Client: Which surface of the target does the binder cover?

Consultant: The target is a DUF3168 domain-containing protein from Actinomycetes, and the 77-residue minibinder covers a patch of its strands, the adjoining loops and the end of its chain. Every structure and every effect on binding discussed here comes from computational prediction, with nothing measured.

Client: The target sequence is: MTAREDIAAAASTVTGLKVTPYYRQNLTAGNGFVRFGERTRPSNGFGWLDTWEIWIASPADIEAAEKWIEANQDALLAALDPAEMLVTSLTPSELVLGSVNTPGIVVRGVRGA

The starting binder is: SREIVRAAADAIVGLGKRVLKIMFDSGSQIFNLADVARMDLDASGVLTLTRRDGKSLSVQLSARNELAVRRELRRRA

Modelled complex:
Amino acid sequence: MTAREDIAAAASTVTGLKVTPYYRQNLTAGNGFVRFGERTRPSNGFGWLDTWEIWIASPADIEAAEKWIEANQDALLAALDPAEMLVTSLTPSELVLGSVNTPGIVVRGVRGA
Amino acid sequence: SREIVRAAADAIVGLGKRVLKIMFDSGSQIFNLADVARMDLDASGVLTLTRRDGKSLSVQLSARNELAVRRELRRRA
């Protein structure tokens, strides 16, 4: 199973979340996808490190989105960090999905290639 | 050849399937575990990471982290 598939599966263990391993449009709240960020060479000389992103749509209403984030962020981080990746941030974000922007979050983390 | 680097470290801040993060006095380092051929923790609390090419790094763990790392290494064995 690829890193992308492992990350998507782990995020999807959280009740109400459905994260696919590849980009998709037309997300409803709780739906998301995994995105490759970058590959870097660490100075310690141990292989390569990959940055991964998980984009997840939230409810569109701002108050509902904040409540949704607060209700889900701990479970989502626990499902990912540190087993699947070292999570570095969870950021409310406006997700650009083709010609449409939707509110959501981006979870970023680092994993060995 | 074998390279041994010692640093004061108070915490392993993450140990996952593919990644290990260690906090040193100079800052955190993240290790790709897929390039680690062996991890050894000795009786003195020194953790040694050996790369696939035979080079190694050693770090002294705090007493707090030694017990947690020993449990995790036993689980992986």
């Amino acid at each position: 199973m690829t890193a992308r598939e492992d990350i998507a599966a782990a995020a999807s263990t959280v009740t109400g979340l459905k994260v696919t391993p590849y980009y998709r449009q037309n997300l409803t709240a709780g739906n998301g996808f995994v995105r490759f960020g970058e590959r870097t060479r660490p100075s310690n000389g141990f292989g390569w490190l990959d940055t991964w992103e998980i984009w997840i749509a939230s409810p569109a209403d701002i108050e509902a989105a904040e409540k949704w984030i607060e209700a889900n962020q701990d479970a989502l981080l626990a499902a990912l960090d540190p087993a699947e990746m070292l999570v570095t941030s969870l950021t409310p974000s406006e997700l650009v999905l083709g010609s449409v922007n939707t509110p959501g979050i981006v979870v970023r983390g680092v994993r060995g290639a | 050849s074998r390279e041994i680097v010692r640093a004061a470290a108070d915490a392993i801040v993450g140990l996952g399937k593919r990644v290990l993060k260690i906090m040193f006095d100079s800052g955190s380092q993240i290790f790709n575990l897929a390039d680690v051929a062996r991890m050894d923790l000795d009786a003195s609390g020194v953790l040694t990471l050996t790369r696939r090419d035979g080079k190694s790094l050693s770090v002294q763990l705090s007493a707090r982290n030694e017990l947690a790392v020993r449990r995790e290494l036993r689980r992986r064995a």

How do they meet?

Consultant: Binder Phe31, Val36, Leu49 and Arg51 gather around Phe46, in a target loop. Binder Val19, Lys21 and Ile30 rest on target Leu86, while binder Lys17 forms a salt bridge with target Glu84. Each variant is compared with the template, meaning the best design so far.

Client: What happens with Lys21 to Arg, Phe31 to Leu and Leu49 to Gly?

Consultant: That variant is a poorer predicted binder, with no reliable placement on the target. All three are strand positions. Arginine keeps the charge beside target Leu86, but leucine and glycine offer less nonpolar surface to target Phe46, which may be the cost.

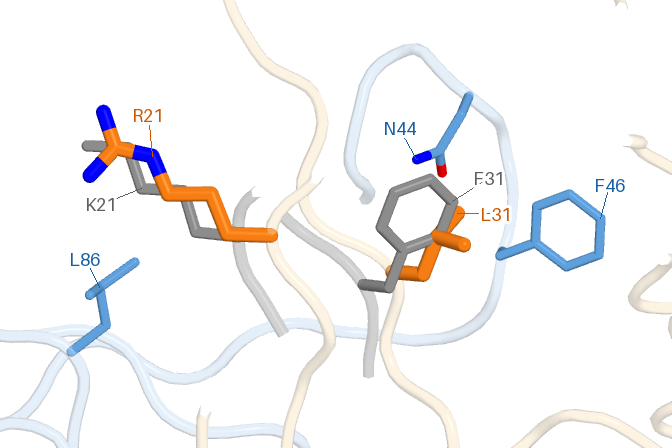
Phe31 to Leu and Lys21 to Arg near target Asn44, Phe46 and Leu86, with old side chains gray, new ones orange and target residues blue. These views use one predicted model apiece and draw its polar contacts as dashes; the discussion ignores those that don't recur across predictions.

Client: And Arg18 to Lys, Phe31 to His and Arg51 to Lys?

Consultant: These are expected to hurt, and the binding arrangement becomes uncertain. Lysine at loop position 18 would still put positive charge near target Arg111. Histidine is more polar than the ring it replaces against target Phe46, and lysine may not reproduce Arg51's hydrogen bond to the target Gly45 backbone.

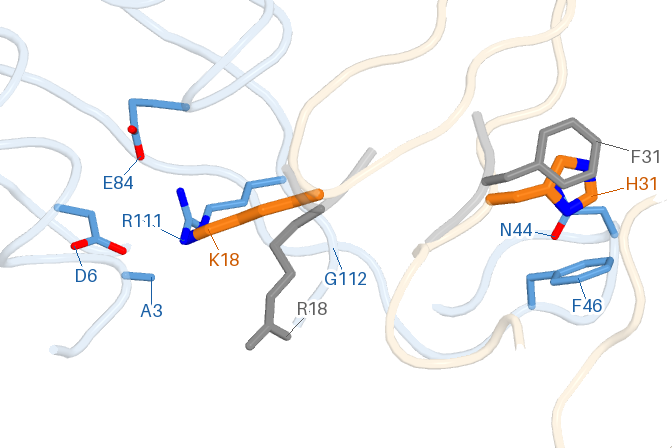
Arg18 to Lys and Phe31 to His, overlaid on the template's pose, near target Asn44, Phe46 and Arg111.

Client: What about Gly14 to Arg with Leu15 to Trp?

Consultant: This is a far better predicted binder and becomes the template. In the binder's first strand, Gly14 only grazes the target, whereas arginine reaches a salt bridge with target Asp81. Trp15, like the leucine, makes little contact. Binder Lys17 also gains packing on target Arg111 and a backbone hydrogen bond with Gly112. The new charge pair is a plausible cause, though neither substitution is tested alone.

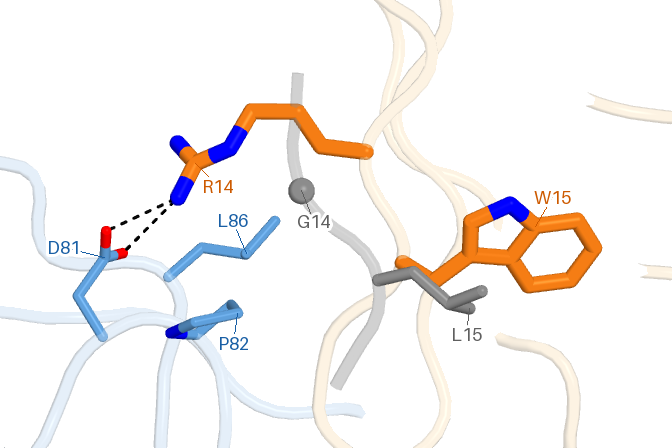
Gly14 to Arg and Leu15 to Trp beside target Asp81, Pro82 and Leu86.

Client: How do Ile30 to Pro and Asn32 to Ser fare?

Consultant: They are expected to hurt greatly, leaving no dependable model of the complex. Both lie in the third strand, where Ile30 contacts target Asn44 and Leu49, and Asn32 hydrogen-bonds to the backbone of target Phe46 and Trp48. Changing both may unsettle that strand in this template.

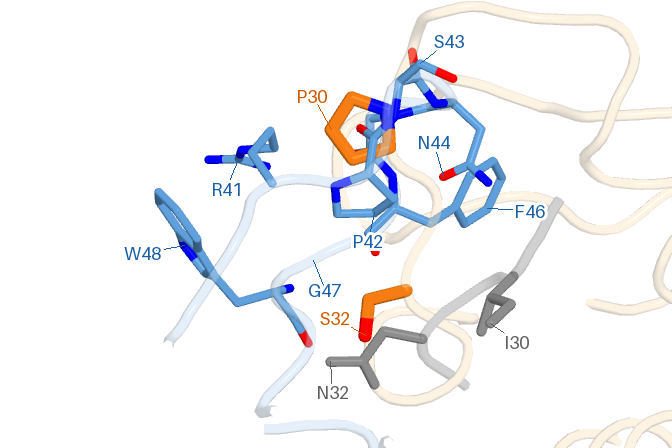
Ile30 to Pro and Asn32 to Ser, overlaid on the template's pose, near target Asn44, Phe46 and Trp48.

Client: Suppose Asn32 to Ser comes with Ala34 to Asp?

Consultant: The result is a poorer predicted binder. Ser32 keeps the hydrogen bonds to target Phe46 and Trp48 but no longer rests against Gly112. In the next loop, Asp34 packs against target Ala113, which alanine only brushes. These small changes do not clearly explain the decline.

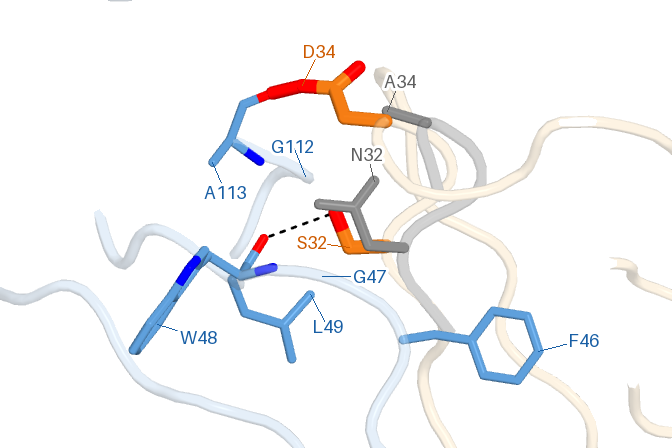
Asn32 to Ser and Ala34 to Asp beside target Trp48, Gly112 and Ala113.

Client: And Ile30 to Pro with Ala34 to Asp?

Consultant: That makes a much poorer predicted binder, whose position is unresolved. Proline restricts the backbone where Ile30 bonds to target Asn44, and aspartate brings charge near the target's chain end. Either could contribute here.

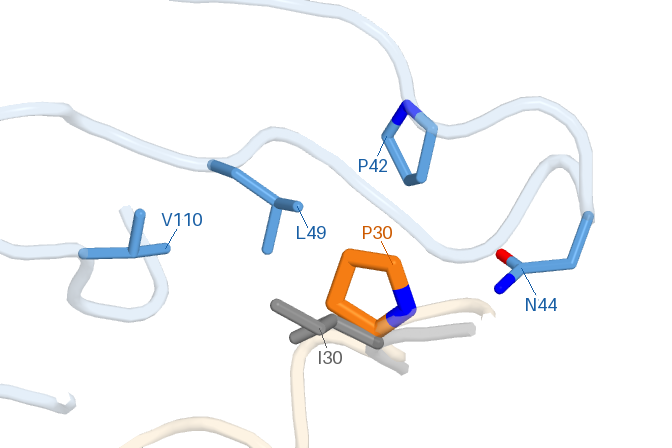
Ile30 to Pro, overlaid on the template's pose, near target Asn44, Leu49 and Val110.

Client: What of Lys21 to Glu, Ile30 to Pro and Asn32 to Ser?

Consultant: Together they are expected to hurt badly, again without a trustworthy placement. Reversing the charge beside target Leu86 does not rescue the two third-strand substitutions. Since that pair already fares badly, this says little about Glu21 itself.

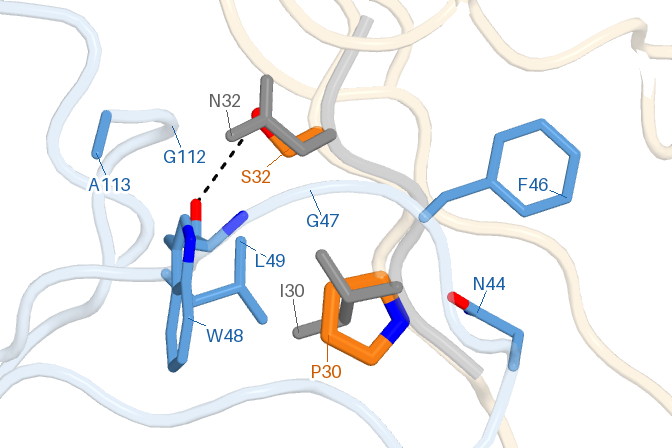
Ile30 to Pro and Asn32 to Ser near target Asn44, Trp48 and Leu49.

Client: How about Lys17 to Asp and Asn32 to Asp?

Consultant: This is a far poorer predicted binder, with no convincing arrangement. Aspartate at loop position 17 might seem to suit target Arg111, but target Glu84 is also nearby. Asp32 loses asparagine's side-chain hydrogen-bond donor, perhaps a drawback against the backbone of target Trp48.

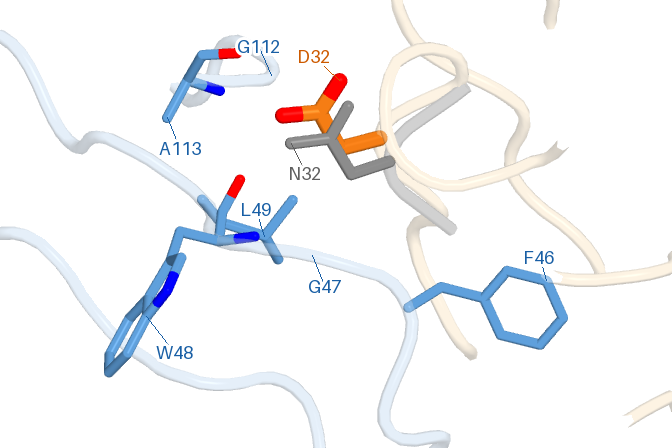
Asn32 to Asp, overlaid on the template's pose, near target Phe46, Trp48 and Gly112.

Client: What do Arg18 to His, Asn32 to Ser and Ala34 to Asp do?

Consultant: They are expected to help, and all three enter the template. Arg18 holds a like charge near target Arg111, while the largely neutral histidine hydrogen-bonds to it and packs against it. Ser32 now bonds to the backbone of target Ala113 instead of Phe46 and Trp48, and Asp34 rests on Ala113. Binder Lys17 moves from target Arg111 and Gly112 back to Ala83 and its Glu84 salt bridge. Ser32 and Asp34 without His18 are expected to hurt, so histidine makes the difference, probably by easing repulsion.

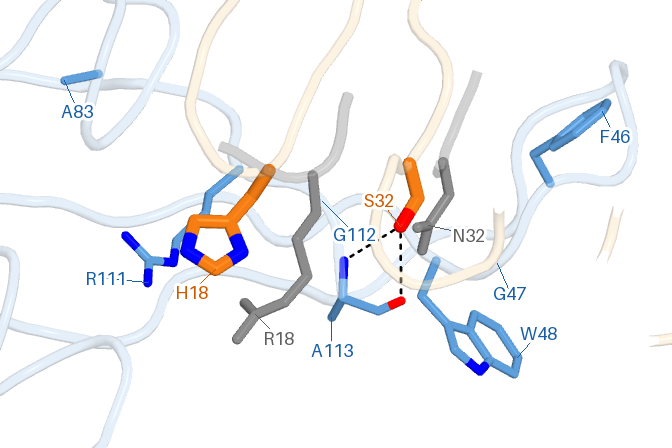
Arg18 to His and Asn32 to Ser beside target Arg111, Gly112 and Ala113.

Client: And Trp15 to Ile, His18 to Met and Ser32 to Lys?

Consultant: A much poorer predicted binder results, and its placement is unclear. Trp15 has little direct contact to lose. However, methionine is ill suited to replace histidine's hydrogen bond with target Arg111, and lysine may crowd the spot where serine meets target Gly47 and Gly112.

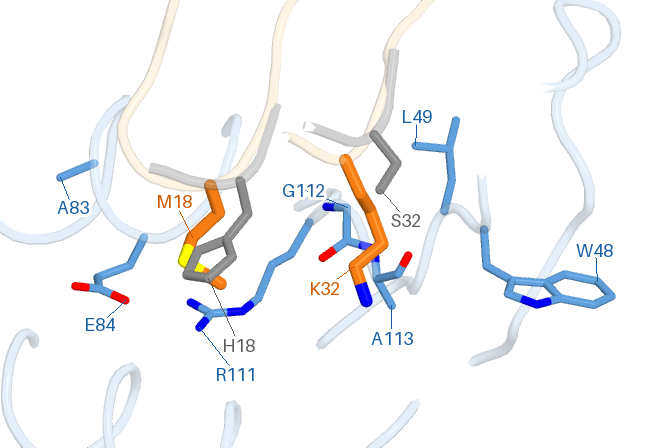
His18 to Met and Ser32 to Lys, overlaid on the template's pose, near target Trp48, Arg111 and Gly112.

Client: What if Phe31, Val36 and Arg51 all go to Ile?

Consultant: That is expected to hurt severely, and no clear complex emerges. These two strand residues and loop residue Val36 all touch target Phe46. Isoleucine is nonpolar, but lacks both Phe31's flat ring and Arg51's ability to reach and hydrogen-bond with target Gly45. Greasiness alone seems insufficient.

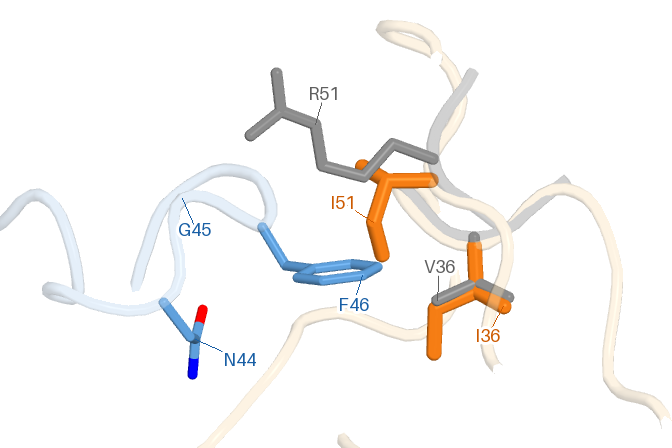
Arg51 to Ile and Val36 to Ile, overlaid on the template's pose, near target Asn44, Gly45 and Phe46.

Client: How do Arg14 to Lys, Trp15 to Asp and Val59 to Ile compare?

Consultant: They give a far poorer predicted binder that cannot be placed reliably. Lysine could in principle still pair with target Asp81, but Asp15 brings negative charge toward that acidic loop, possibly opposing the pairing. Val59, in the sixth strand, has no consistent target contact.

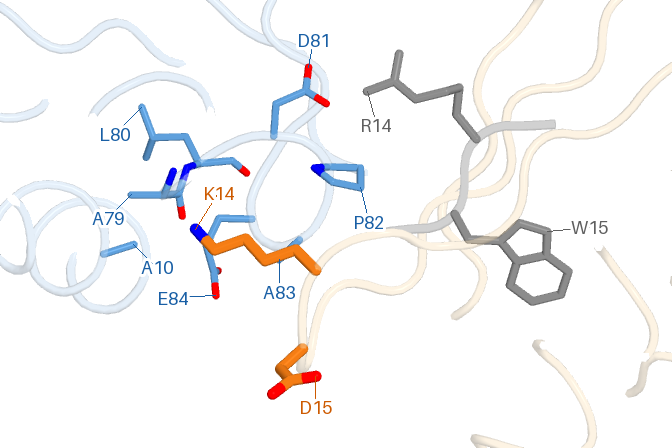
Arg14 to Lys and Trp15 to Asp, overlaid on the template's pose, near target Asp81, Pro82 and Glu84.

Client: What about Leu49 to Phe, Arg51 to Tyr and Leu57 to Arg?

Consultant: These are expected to hurt, and the binder shifts position. Phe49 and sixth-strand Arg57 still touch target Phe46, and Arg57 adds hydrogen bonds to the backbone of target Asn44 and Gly45. Tyr51, though, loses the Gly45 bond and only skims Phe46. Binder Gln29 loses its bond to target Asn44, and binder Val19 and Ser32 lose some packing while Asp34 gains some. The losses apparently outweigh the gains.

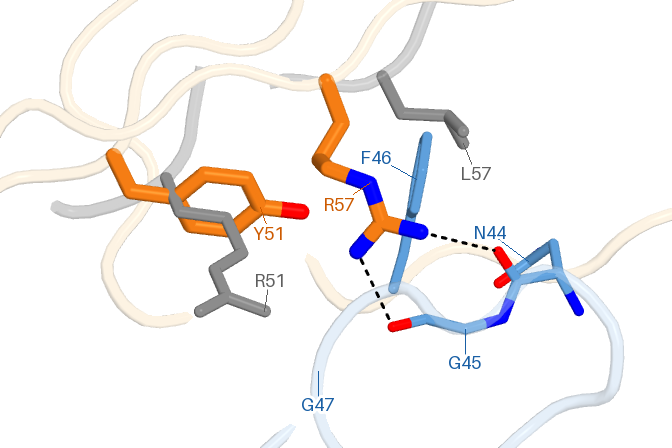
Arg51 to Tyr and Leu57 to Arg, with the old binder overlaid on the new pose, near target Asn44, Gly45 and Phe46.

Client: And Gln29 to Leu with Leu57 to Thr?

Consultant: This is a much poorer predicted binder. In the third strand, leucine cannot make Gln29's hydrogen bond to target Asn44 and finds no stable contact. Thr57 still meets target Phe46, though with a smaller, more polar side chain. Binder Val19 and Ile30 also come away from target Arg111 and Leu86, respectively, suggesting a wider loosening.

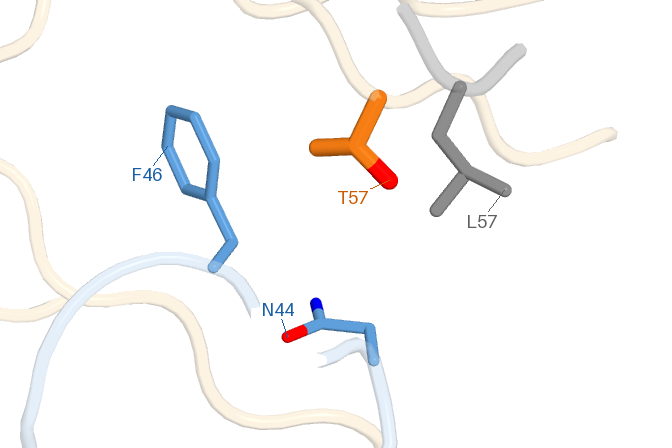
Leu57 to Thr beside target Asn44 and Phe46.

Client: What comes of Ile30 to Arg, Phe31 to Leu and Leu49 to Gln?

Consultant: They are expected to hurt greatly, with the binding geometry left in doubt. Arginine puts a charge where Ile30 meets target Leu49 and Leu86, while the other two substitutions reduce the nonpolar surface facing target Phe46. Both patches probably suffer.

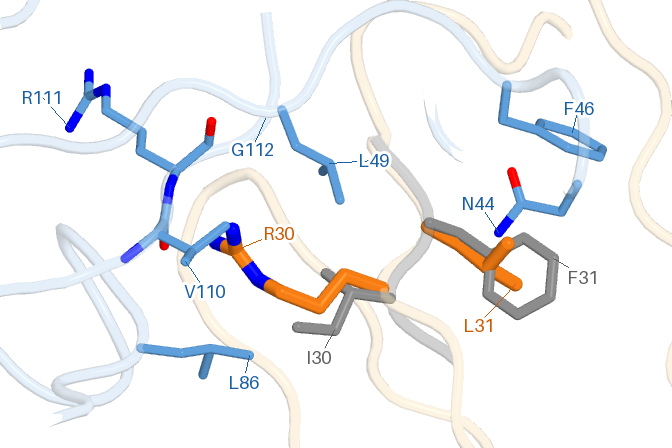
Ile30 to Arg and Phe31 to Leu, overlaid on the template's pose, near target Phe46, Leu49 and Leu86.

Client: How about His18 to Met, Ile30 to Leu and Arg51 to Ala?

Consultant: That is a far poorer predicted binder, lacking a credible placement. Leucine keeps position 30 nonpolar, so suspicion falls more on removing the side chains that hydrogen-bond to target Arg111 and Gly45, although the effects cannot be separated.

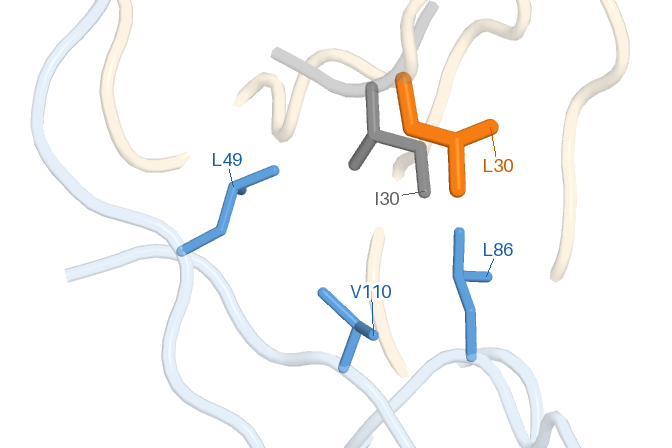
Ile30 to Leu, overlaid on the template's pose, near target Leu49, Leu86 and Val110.

Client: And Gly16 to Ser, Leu49 to Val and Arg51 to Thr?

Consultant: Expect these to hurt considerably, with no well-defined complex predicted. Valine and threonine shorten two side chains reaching target Phe46. Gly16 only brushes target Pro82 and Ala83, but serine might restrict the binder loop it occupies.

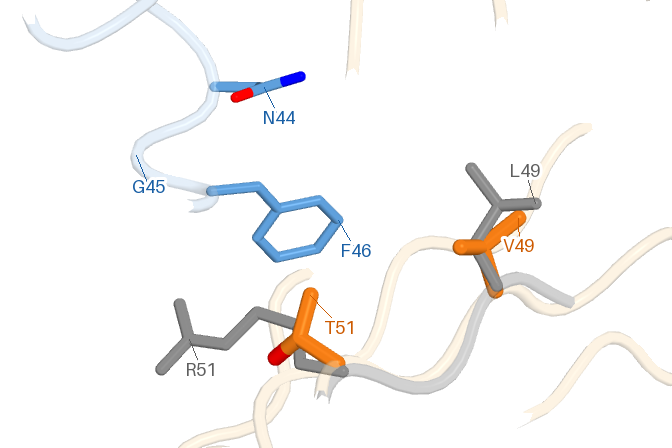
Arg51 to Thr and Leu49 to Val near target Asn44, Gly45 and Phe46.

Client: What happens with Lys21 to Glu, Ile30 to Pro and Leu57 to Phe?

Consultant: This is a better predicted binder and becomes the template. Glu21 still lies against target Leu86. Pro30 keeps the backbone hydrogen bond to target Asn44 and the packing on Leu49, but loses Leu86. Phe57 retains the contact with target Phe46, perhaps fitting better as a ring. Binder Arg14 gains packing on target Pro82 and a hydrogen bond to the Val87 backbone, while binder Val19 and Ser32 each give up some packing. Earlier Pro30 variants lack His18 and Phe57, so proline's effect seems to depend on context.

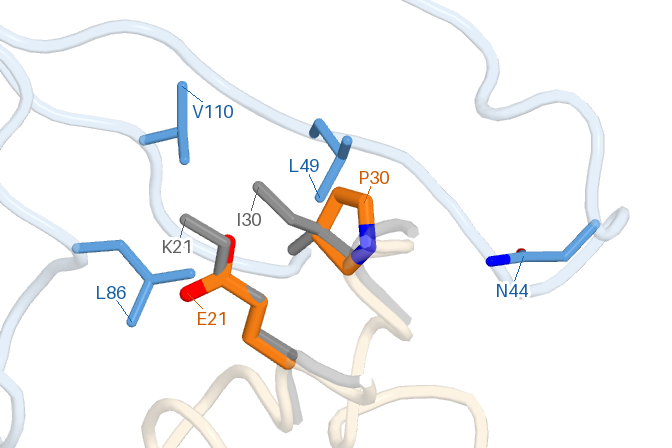
Ile30 to Pro and Lys21 to Glu beside target Asn44, Leu49 and Leu86.

Client: Which design is best overall?

Consultant: That last variant, a far better predicted binder than the start, with a confidently modelled interface. It carries Arg14, Trp15, His18, Glu21, Pro30, Ser32, Asp34 and Phe57.

Its sequence is: SREIVRAAADAIVRWGKHVLEIMFDSGSQPFSLDDVARMDLDASGVLTLTRRDGKSFSVQLSARNELAVRRELRRRA

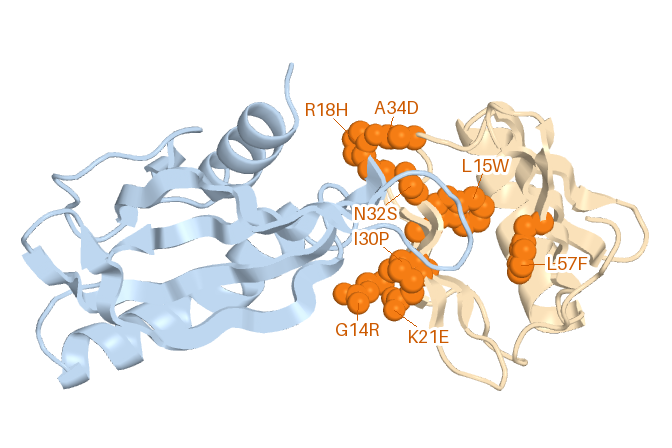
The whole final complex, with the target pale blue, the binder pale orange and side chains that differ from the start as orange spheres.

Client: So what does this target want from a binder?

Consultant: The predictions favor surrounding target Phe46 with binder Phe31, Val36, Leu49 and Phe57, while binder Gln29 and Arg51 hydrogen-bond to target Asn44 and Gly45. They favor positive side chains at binder positions 14 and 17, facing target Asp81 and Glu84, and a largely neutral hydrogen-bonding histidine at 18, facing target Arg111. Binder Val19 supplies nonpolar cover for target Leu86, while Pro30 and Ser32 suit only some backgrounds.

They disfavor smaller or more polar side chains around target Phe46, aspartate near the acidic loop, and giving up the hydrogen bonds from binder positions 18, 29 and 51. Because the substitutions come in groups, most of these preferences remain inferences.